An arginine on an exposed helix sits at the centre of this site on a bacterial toxin, between a cluster of other arginines and a hydrophobic patch edged by a strand.

Target sequence: MPLFTLTKRALEDLREIGRYTQGRWGREQRRTYLVQLDRCFRALAENPNQGERLDRVRPGYRKYPTGRHVIYYRTQSPGMIEIVRVLHERMDIETHL

Starting nanobody (VHH) sequence: QWQLVESGGGLVQAGGSLRLSCTASGRSIEDYIMGWYRQTAGNEREWVASITLVGITAYADSVKGRFTISRDNAKNTVYLQMNSLKPEDTAVYYCARHGYTGDSDYDRLYWGQGTPVTVSS

The predicted pose of the binder on its target:
């Protein structure tokens, strides 16, 4: 079964997303959005080539937009991807990645 | 009212395995990020692993491939399976509940009492 893991920074990104979502729309919407992100991480682990390559900015990284965020990830080892950041779609990748 | 109780620590030889458990009472863990931290004397607590409310996991580099965090919301329990233990894994292990930022009761890490783990060479 394909696996993924999060960096510590990506986990912090999920905490911030949860805070914003809960504060704006409540706990149920927070859970719904985090479930959507989890499904996306699993789909990316199953087919890592779905995301756009970032070779000019960060060799070996890919990005995949979902909802209001962009998932940044890379292949860490055979059968595993590493979710490096989950940044708002308007954030500058070069200063945040 | 929120109480976390760790168990499963002990003395083990290098290369051995232990499974830690953390059972919560007072509140359900189902909506929280849960984690494990460890501490040696005189040092700050070190993050080991975390698991989100939907099962997404993250690990410190020092334990990747050796430790596995899991949760069972029906039992209100979080586990840490520790394999291929090394002497440097010796520490008191603490279960923690993470809050999401912006919620005062949920912004802070809440700690259990800890369960000591000693790995002898």
């Amino acid at each position: 079964m394909p696996l993924f893991t999060l960096t510590k920074r990506a986990l912090e990104d999920l905490r911030e997303i949860g805070r914003y979502t809960q504060g704006r729309w409540g706990r149920e919407q927070r859970r719904t959005y985090l479930v959507q992100l989890d499904r996306c991480f699993r789909a990316l682990a199953e087919n890592p080539n779905q995301g756009e390559r970032l070779d000019r900015v960060r060799p070996g990284y890919r990005k995949y937009p979902t909802g209001r965020h962009v998932i940044y990830y890379r292949t860490q080892s055979p059968g595993m991807i590493e979710i490096v950041r989950v940044l708002h779609e308007r954030m500058d990748i070069e200063t945040h990645l | 009212q929120w109480q976390l109780v760790e168990s499963g620590g002990g003395l083990v030889q290098a290369g051995g395995s232990l499974r830690l458990s953390c059972t919560a009472s007072g509140r359900s863990i189902e909506d929280y990020i849960m984690g494990w931290y460890r501490q040696t004397a005189g040092n700050e607590r070190e993050w080991v692993a975390s698991i989100t409310l939907v099962g997404i996991t993250a690990y410190a580099d020092s334990v990747k491939g050796r430790f596995t965090i899991s949760r069972d919301n029906a039992k209100n329990t979080v586990y840490l399976q520790m394999n291929s233990l090394k002497p440097e894994d010796t520490a008191v292990y603490y279960c923690a509940r993470h809050g999401y930022t912006g919620d005062s009761d949920y912004d802070r890490l809440y700690w259990g009492q800890g369960t000591p783990v000693t790995v002898s060479s």

All structures and binding effects described here came from computational prediction, with nothing measured in a laboratory. Residues are numbered sequentially along each chain, not by an antibody scheme.

In the starting design, which was the first lead, that central target residue, Arg15, met binder Ile33 and His98. The binder's CDR2 covered the hydrophobic patch, while its CDR3 reached target Gly18, Arg19, Arg27 and Arg30.

## Candidate 1

What S50F+V54A+H98L did was reduce predicted binding. Binder Ser50 had grazed target Leu11, binder Val54 had rested on target Val35, and binder His98 had hydrogen-bonded to target Arg15. The variant could not be placed reliably, so its new contacts were unknown.

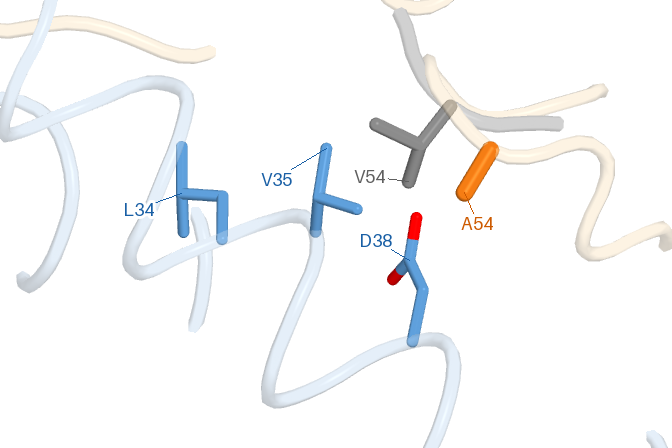
V54A beside target Leu34, Val35 and Asp38, with the old side chain gray, the new one orange and target residues blue. The close-ups each come from a single predicted structure, whose polar contacts are dashed; the description keeps to bonds found in a majority of the models.

## Candidate 2

The V54R+I56N+T57L variant was predicted to bind less strongly than the current lead. Binder Ile56 had nestled among target Leu6, Leu14, Asp38 and Phe41, and binder Thr57 had paired its backbone with target Leu6. No dependable pose emerged, but polar side chains at 54 and 56 probably suited this greasy patch poorly.

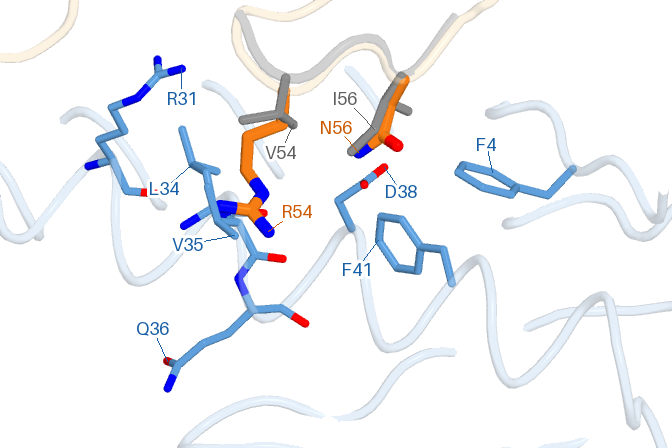
I56N and V54R, laid onto the earlier pose, near target Phe4, Leu34, Val35 and Phe41.

## Candidate 3

Under V54K+I56N+H98Y, the modelled interface became weaker, and its geometry was uncertain. Two hydrophobic CDR2 side chains again turned polar, and the histidine bonded to target Arg15 gave way to a larger ring. Any of these could have contributed.

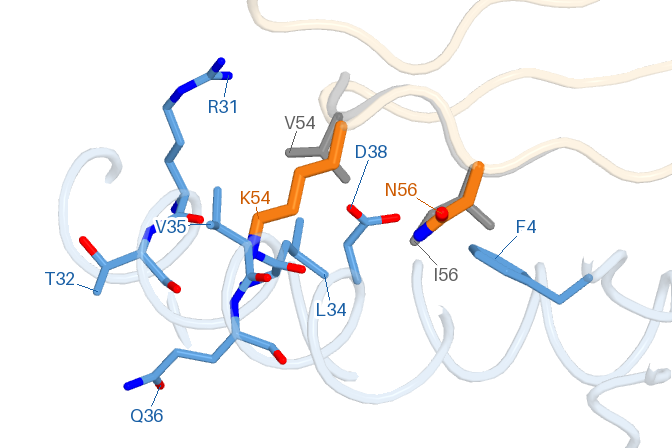
I56N and V54K, laid onto the earlier pose, near target Phe4, Leu34, Val35 and Asp38.

## Candidate 4

Carrying V54A+T101G, the binder was impaired in predicted binding. Both substitutions trimmed side chains that had touched the target, at its Val35 and Arg19 respectively. Lost packing was a plausible cause, though there was no trustworthy pose to confirm it.

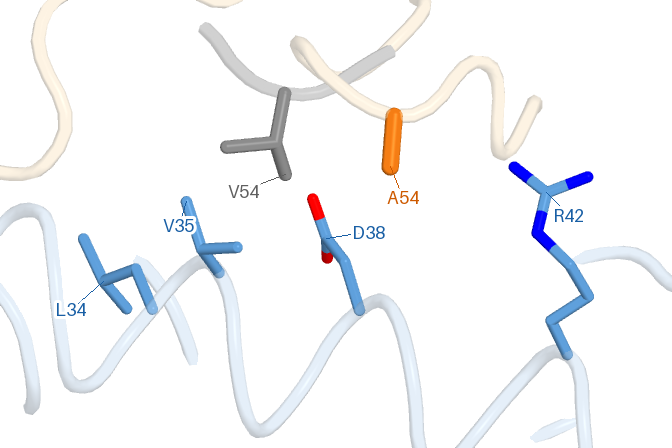
V54A with target Leu34, Val35, Asp38 and Arg42.

## Candidate 5

The effect of A58S+H98W was to lower computed binding. Serine added polarity where binder Ala58 had lain against target Leu6, and tryptophan added bulk beside target Arg15. The resulting complex was too uncertain to separate these effects, and the starting design remained the current lead.

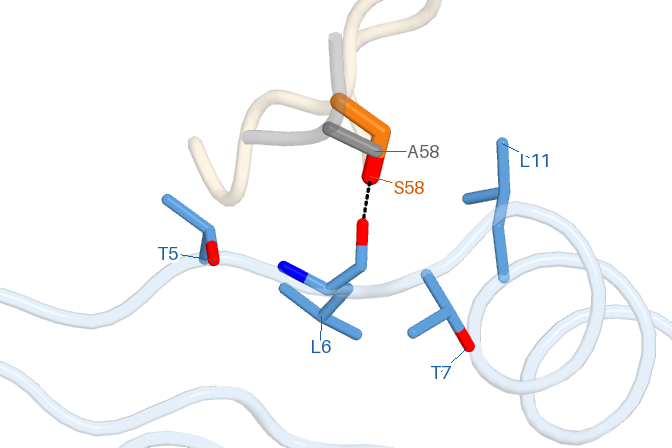
A58S with target Thr5, Leu6, Thr7 and Leu11.

## Candidate 6

The T101G+L109D variant was predicted to bind more strongly and became the current lead. Binder Leu109 had made no steady contact, whereas Asp109 formed a salt bridge with target Arg15, which also gained a hydrogen bond from the binder's Gly99 backbone. Binder Gly101 only brushed target Arg19, and binder Lys64 lost its salt bridge to target Glu82. Better engagement of the central arginine, perhaps helped by a more flexible loop, apparently outweighed those losses.

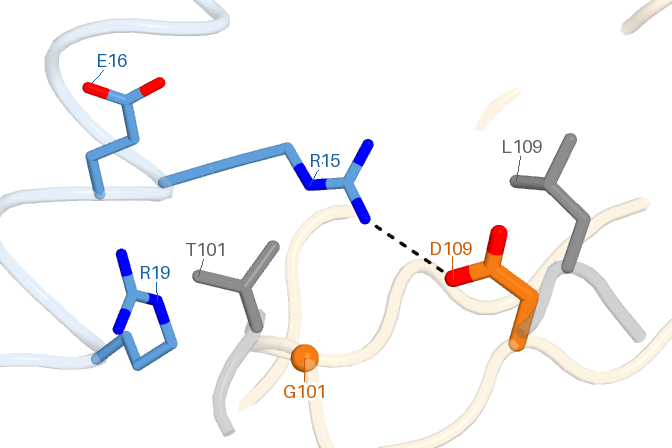
T101G and L109D with target Arg15, Glu16 and Arg19.

## Candidate 7

Under G99R+Y100W+D107L, the modelled interface became stronger, and all three substitutions were carried forward. Like the tyrosine before it, binder Trp100 lay against target Arg15, Gly18 and Arg30, but it exchanged contact with target Arg19 for Leu34. The larger ring may have helped by reaching the hydrophobic patch.

Binder Arg99 kept the backbone hydrogen bond to target Arg15, and binder Leu107 made no lasting contact. CDR2 packing shifted, and the salt bridge from binder Asp109 disappeared.

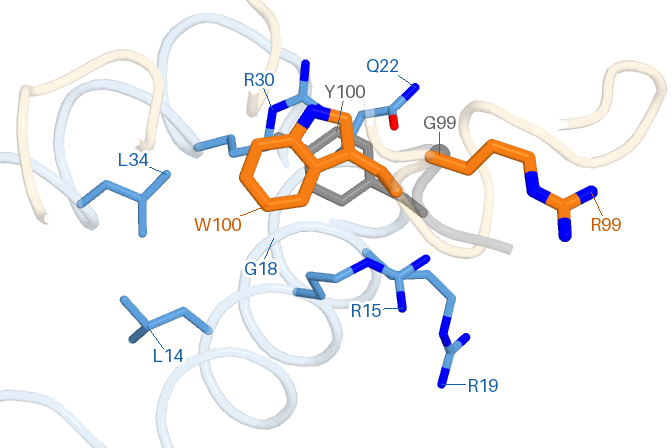
Y100W and G99R with target Arg15, Gly18, Arg19, Arg30 and Leu34.

## Candidate 8

With V54Y+G102N+D103Y, the binder was greatly impaired in predicted binding relative to the current lead. Of the replaced residues, only Val54 had steadily touched the target, at its Leu34 and Val35. Crowding by tyrosine there was a reasonable suspicion, although no reliable pose was available.

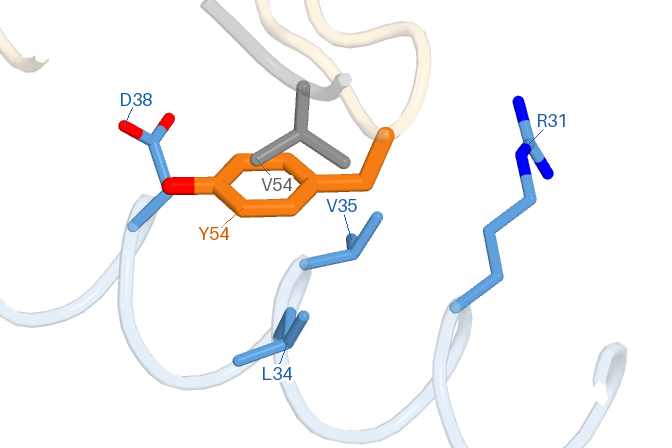
V54Y with target Arg31, Leu34, Val35 and Asp38.

## Candidate 9

What V54M+I56M did was sharply reduce predicted binding. Two branched side chains on the hydrophobic patch became longer and more flexible, and the binder found no convincing placement. Keeping both positions hydrophobic was evidently not enough.

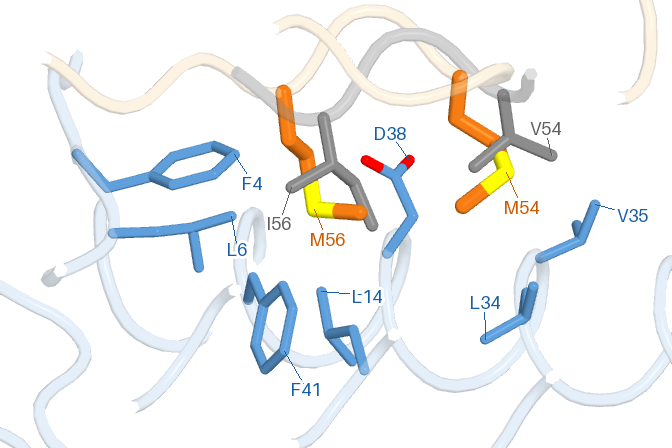
I56M and V54M with target Leu6, Leu14, Leu34, Val35 and Phe41.

## Candidate 10

The L53Y+V54I variant was expected to bind far less strongly than the current lead. Binder Leu53 and Val54 had together covered target Arg31, Leu34 and Val35. Both replacements were larger and may have overfilled the space along this helix, but the new contacts were unresolved.

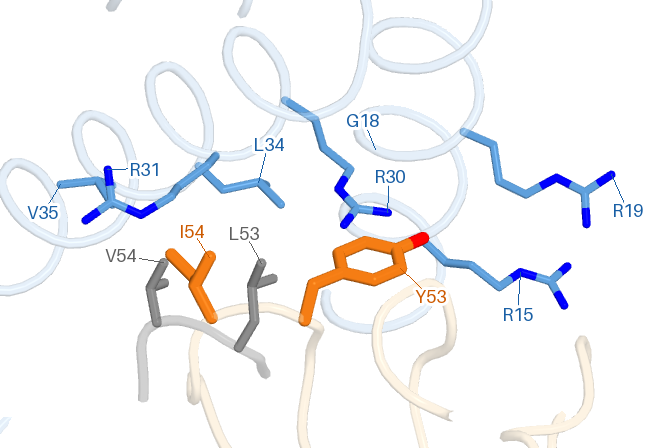
V54I and L53Y with target Arg30, Arg31, Leu34 and Val35.

## Candidate 11

Under S50I+R99T, the computed interface became much weaker, with no dependable pose. Binder Ser50 had skimmed target Leu11, and binder Arg99 had used its backbone to hold target Arg15. Branched side chains might have crowded the first spot or distorted the loop at the second.

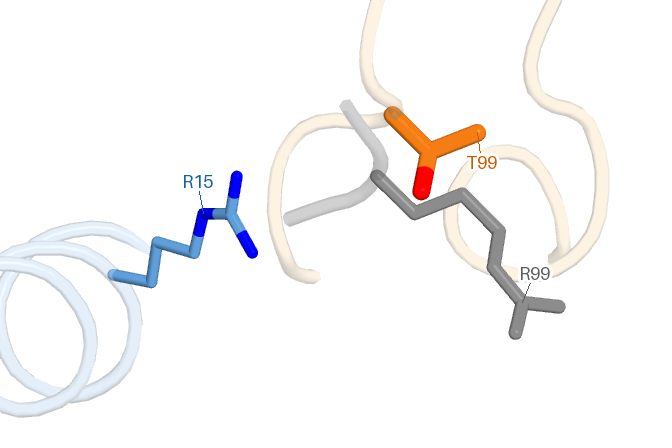
R99T beside target Arg15.

## Candidate 12

Carrying I56L+Y59K, the binder fell far behind the current lead in predicted binding. Binder Leu56 touched target Phe4, Asp38 and Phe41 but lacked isoleucine's contacts with target Leu6 and Leu14, suggesting that shape mattered in this pocket. Binder position 59 stayed peripheral. Farther away, binder Trp47 left target Leu11, and binder Arg99 lost its hydrogen bond to target Arg15.

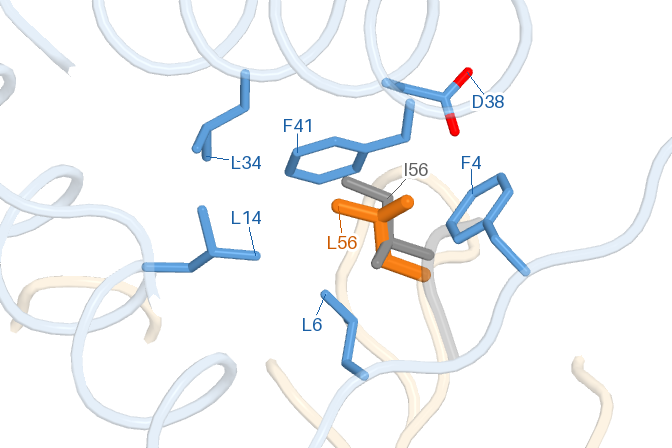
I56L with target Phe4, Leu6, Leu14, Asp38 and Phe41.

## Candidate 13

The effect of W100F+D103S was to lower modelled binding. Binder Phe100 retained target Arg15, Gly18 and Arg30 and picked up Arg19, but no longer reached target Leu34. Binder position 103 had no steady contact before or after, so the smaller ring was the likelier cause.

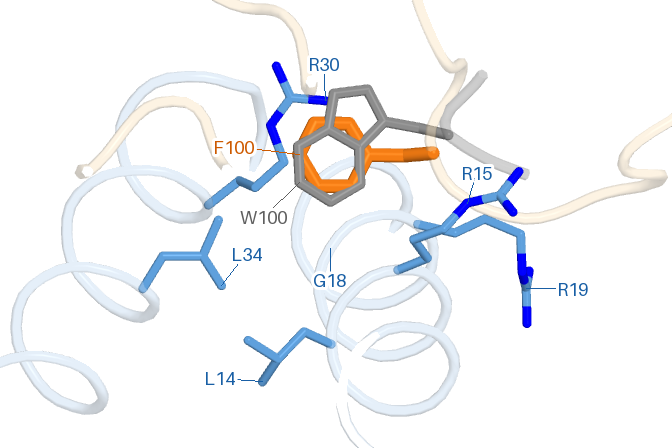
W100F with target Arg15, Gly18, Arg19, Arg30 and Leu34.

## Candidate 14

The W100Y+G101Q variant was predicted to bind far less strongly than the current lead. In a shifted pose, binder Tyr100 met target Glu12 and Arg15, binder Gln101 found no stable partner, and binder Trp47 and Leu53 left target Leu11 and Arg31. Tyrosine had reached target Gly18 and Arg30 in earlier designs, so its displacement probably depended on the surrounding loop.

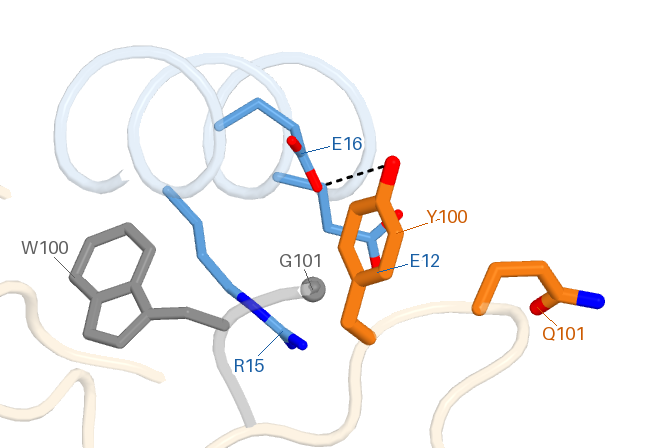
W100Y and G101Q near target Glu12, Arg15 and Glu16, with the old binder laid onto the new pose.

## Candidate 15

Under W100D+D103L, the modelled interface became weaker. Binder Asp100 kept none of tryptophan's contacts, binder Leu103 merely grazed target Glu12, and binder Trp47 and Leu53 again lost packing. Despite the nearby arginines, a negative charge seemed a poor replacement for a broad ring. The contacts did not explain why this cost less than the previous candidate.

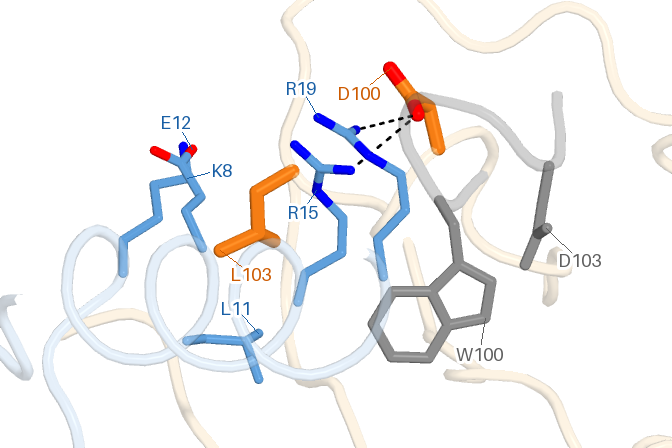
W100D and D103L near target Glu12, Arg15 and Arg19, with the old binder laid onto the new pose.

## Candidate 16

With A58F+G102D+D103E, the binder was severely impaired in predicted binding and could not be positioned reliably. Binder Ala58 had fitted against target Leu6 and Leu11, where phenylalanine may have lacked room. The other two positions had made no steady contact, though replacing glycine could have altered CDR3.

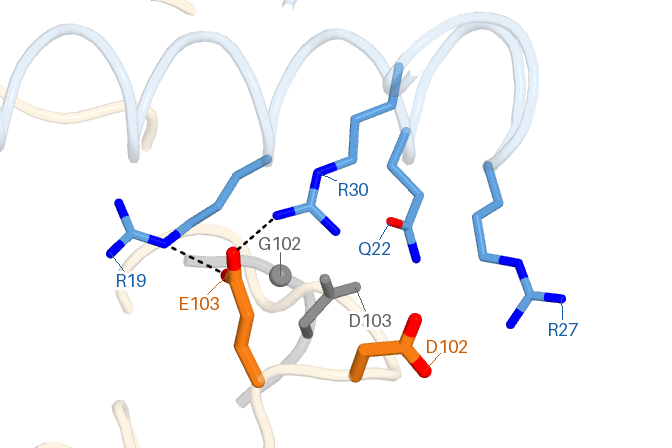
D103E and G102D with target Arg19, Gln22, Arg27 and Arg30.

## Candidate 17

What S50R+L53I+V54I did was greatly reduce computed binding. It put a long, charged side chain near target Leu11 and reshaped the pair covering target Leu34. Without a credible pose, neither the arginine nor the isoleucines could be singled out.

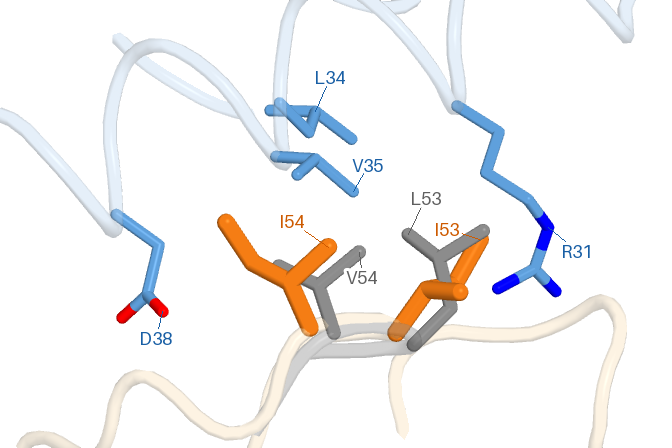
V54I and L53I, laid onto the earlier pose, with target Arg31, Leu34, Val35 and Asp38.

## Candidate 18

The I56M+H98L variant was predicted to bind far more strongly and became the current lead. Binder Met56 kept isoleucine's contacts with target Leu6, Leu14, Asp38 and Phe41 and added Phe4 and Leu34, suggesting a better-filled pocket. Binder Leu98 lightly touched target Arg15, as histidine had, and also Leu11. The backbones of binder Thr57 and Gly101 gained hydrogen bonds to target Leu6 and Arg15 respectively. Binder Trp100 reached target Arg19, while binder Val54 left target Val35.

Neither substitution could take sole credit. Each had appeared in a losing candidate that also replaced binder Val54, which suggested that keeping this valine mattered.

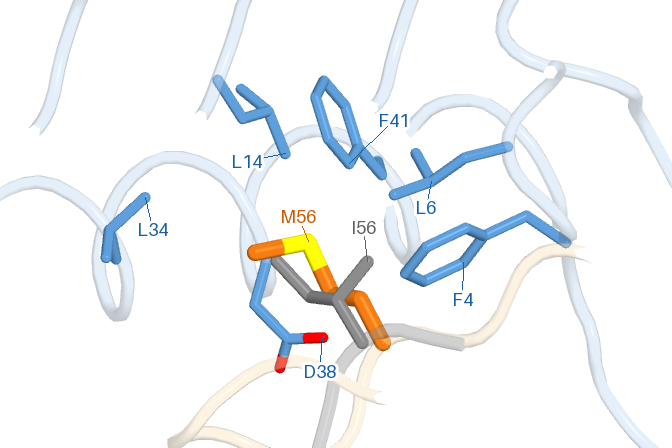
I56M with target Phe4, Leu6, Leu14, Leu34, Asp38 and Phe41.

## The resulting design

Candidate 18 was the best overall, with far stronger predicted binding than the start and a confidently modelled interface. It carried I56M+H98L+G99R+Y100W+T101G+D107L+L109D.

Final sequence: QWQLVESGGGLVQAGGSLRLSCTASGRSIEDYIMGWYRQTAGNEREWVASITLVGMTAYADSVKGRFTISRDNAKNTVYLQMNSLKPEDTAVYYCARLRWGGDSDYLRDYWGQGTPVTVSS

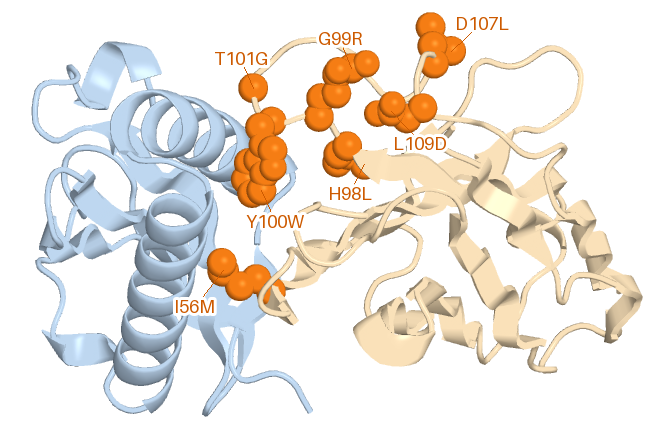
The whole final complex, with the target pale blue, the binder pale orange and side chains that differ from the start as orange spheres.

## What this target wants

The predictions favored a closely fitted hydrophobic CDR2: methionine at 56 in the pocket around target Leu6, Leu14 and Phe41, leucine at 53 and valine at 54 against target Leu34, and a small alanine at 58. The backbone of binder Thr57 tied this segment to the target's strand.

In CDR3, they favored tryptophan at 100, spanning target Arg15 to Leu34, with leucine at 98 and glycine at 101 as parts of successful combinations. Target Arg15 was held by the backbones of binder Arg99 and Gly101 and by a salt bridge, finally supplied by binder Asp105. Complementary charges lined the rim, pairing binder Asp31 with target Arg27 and Arg31, and binder Lys64 once more with target Glu82.

The predictions argued against replacing binder Leu53, Val54 or Ala58, adding bulk at 50, placing asparagine or leucine at 56, enlarging the ring at 98, or shrinking Trp100. Every candidate combined substitutions, so these cautions remained inferences. The most consistent concerned binder Val54: each variant that changed it lost predicted binding, whether the replacement was smaller, larger or charged.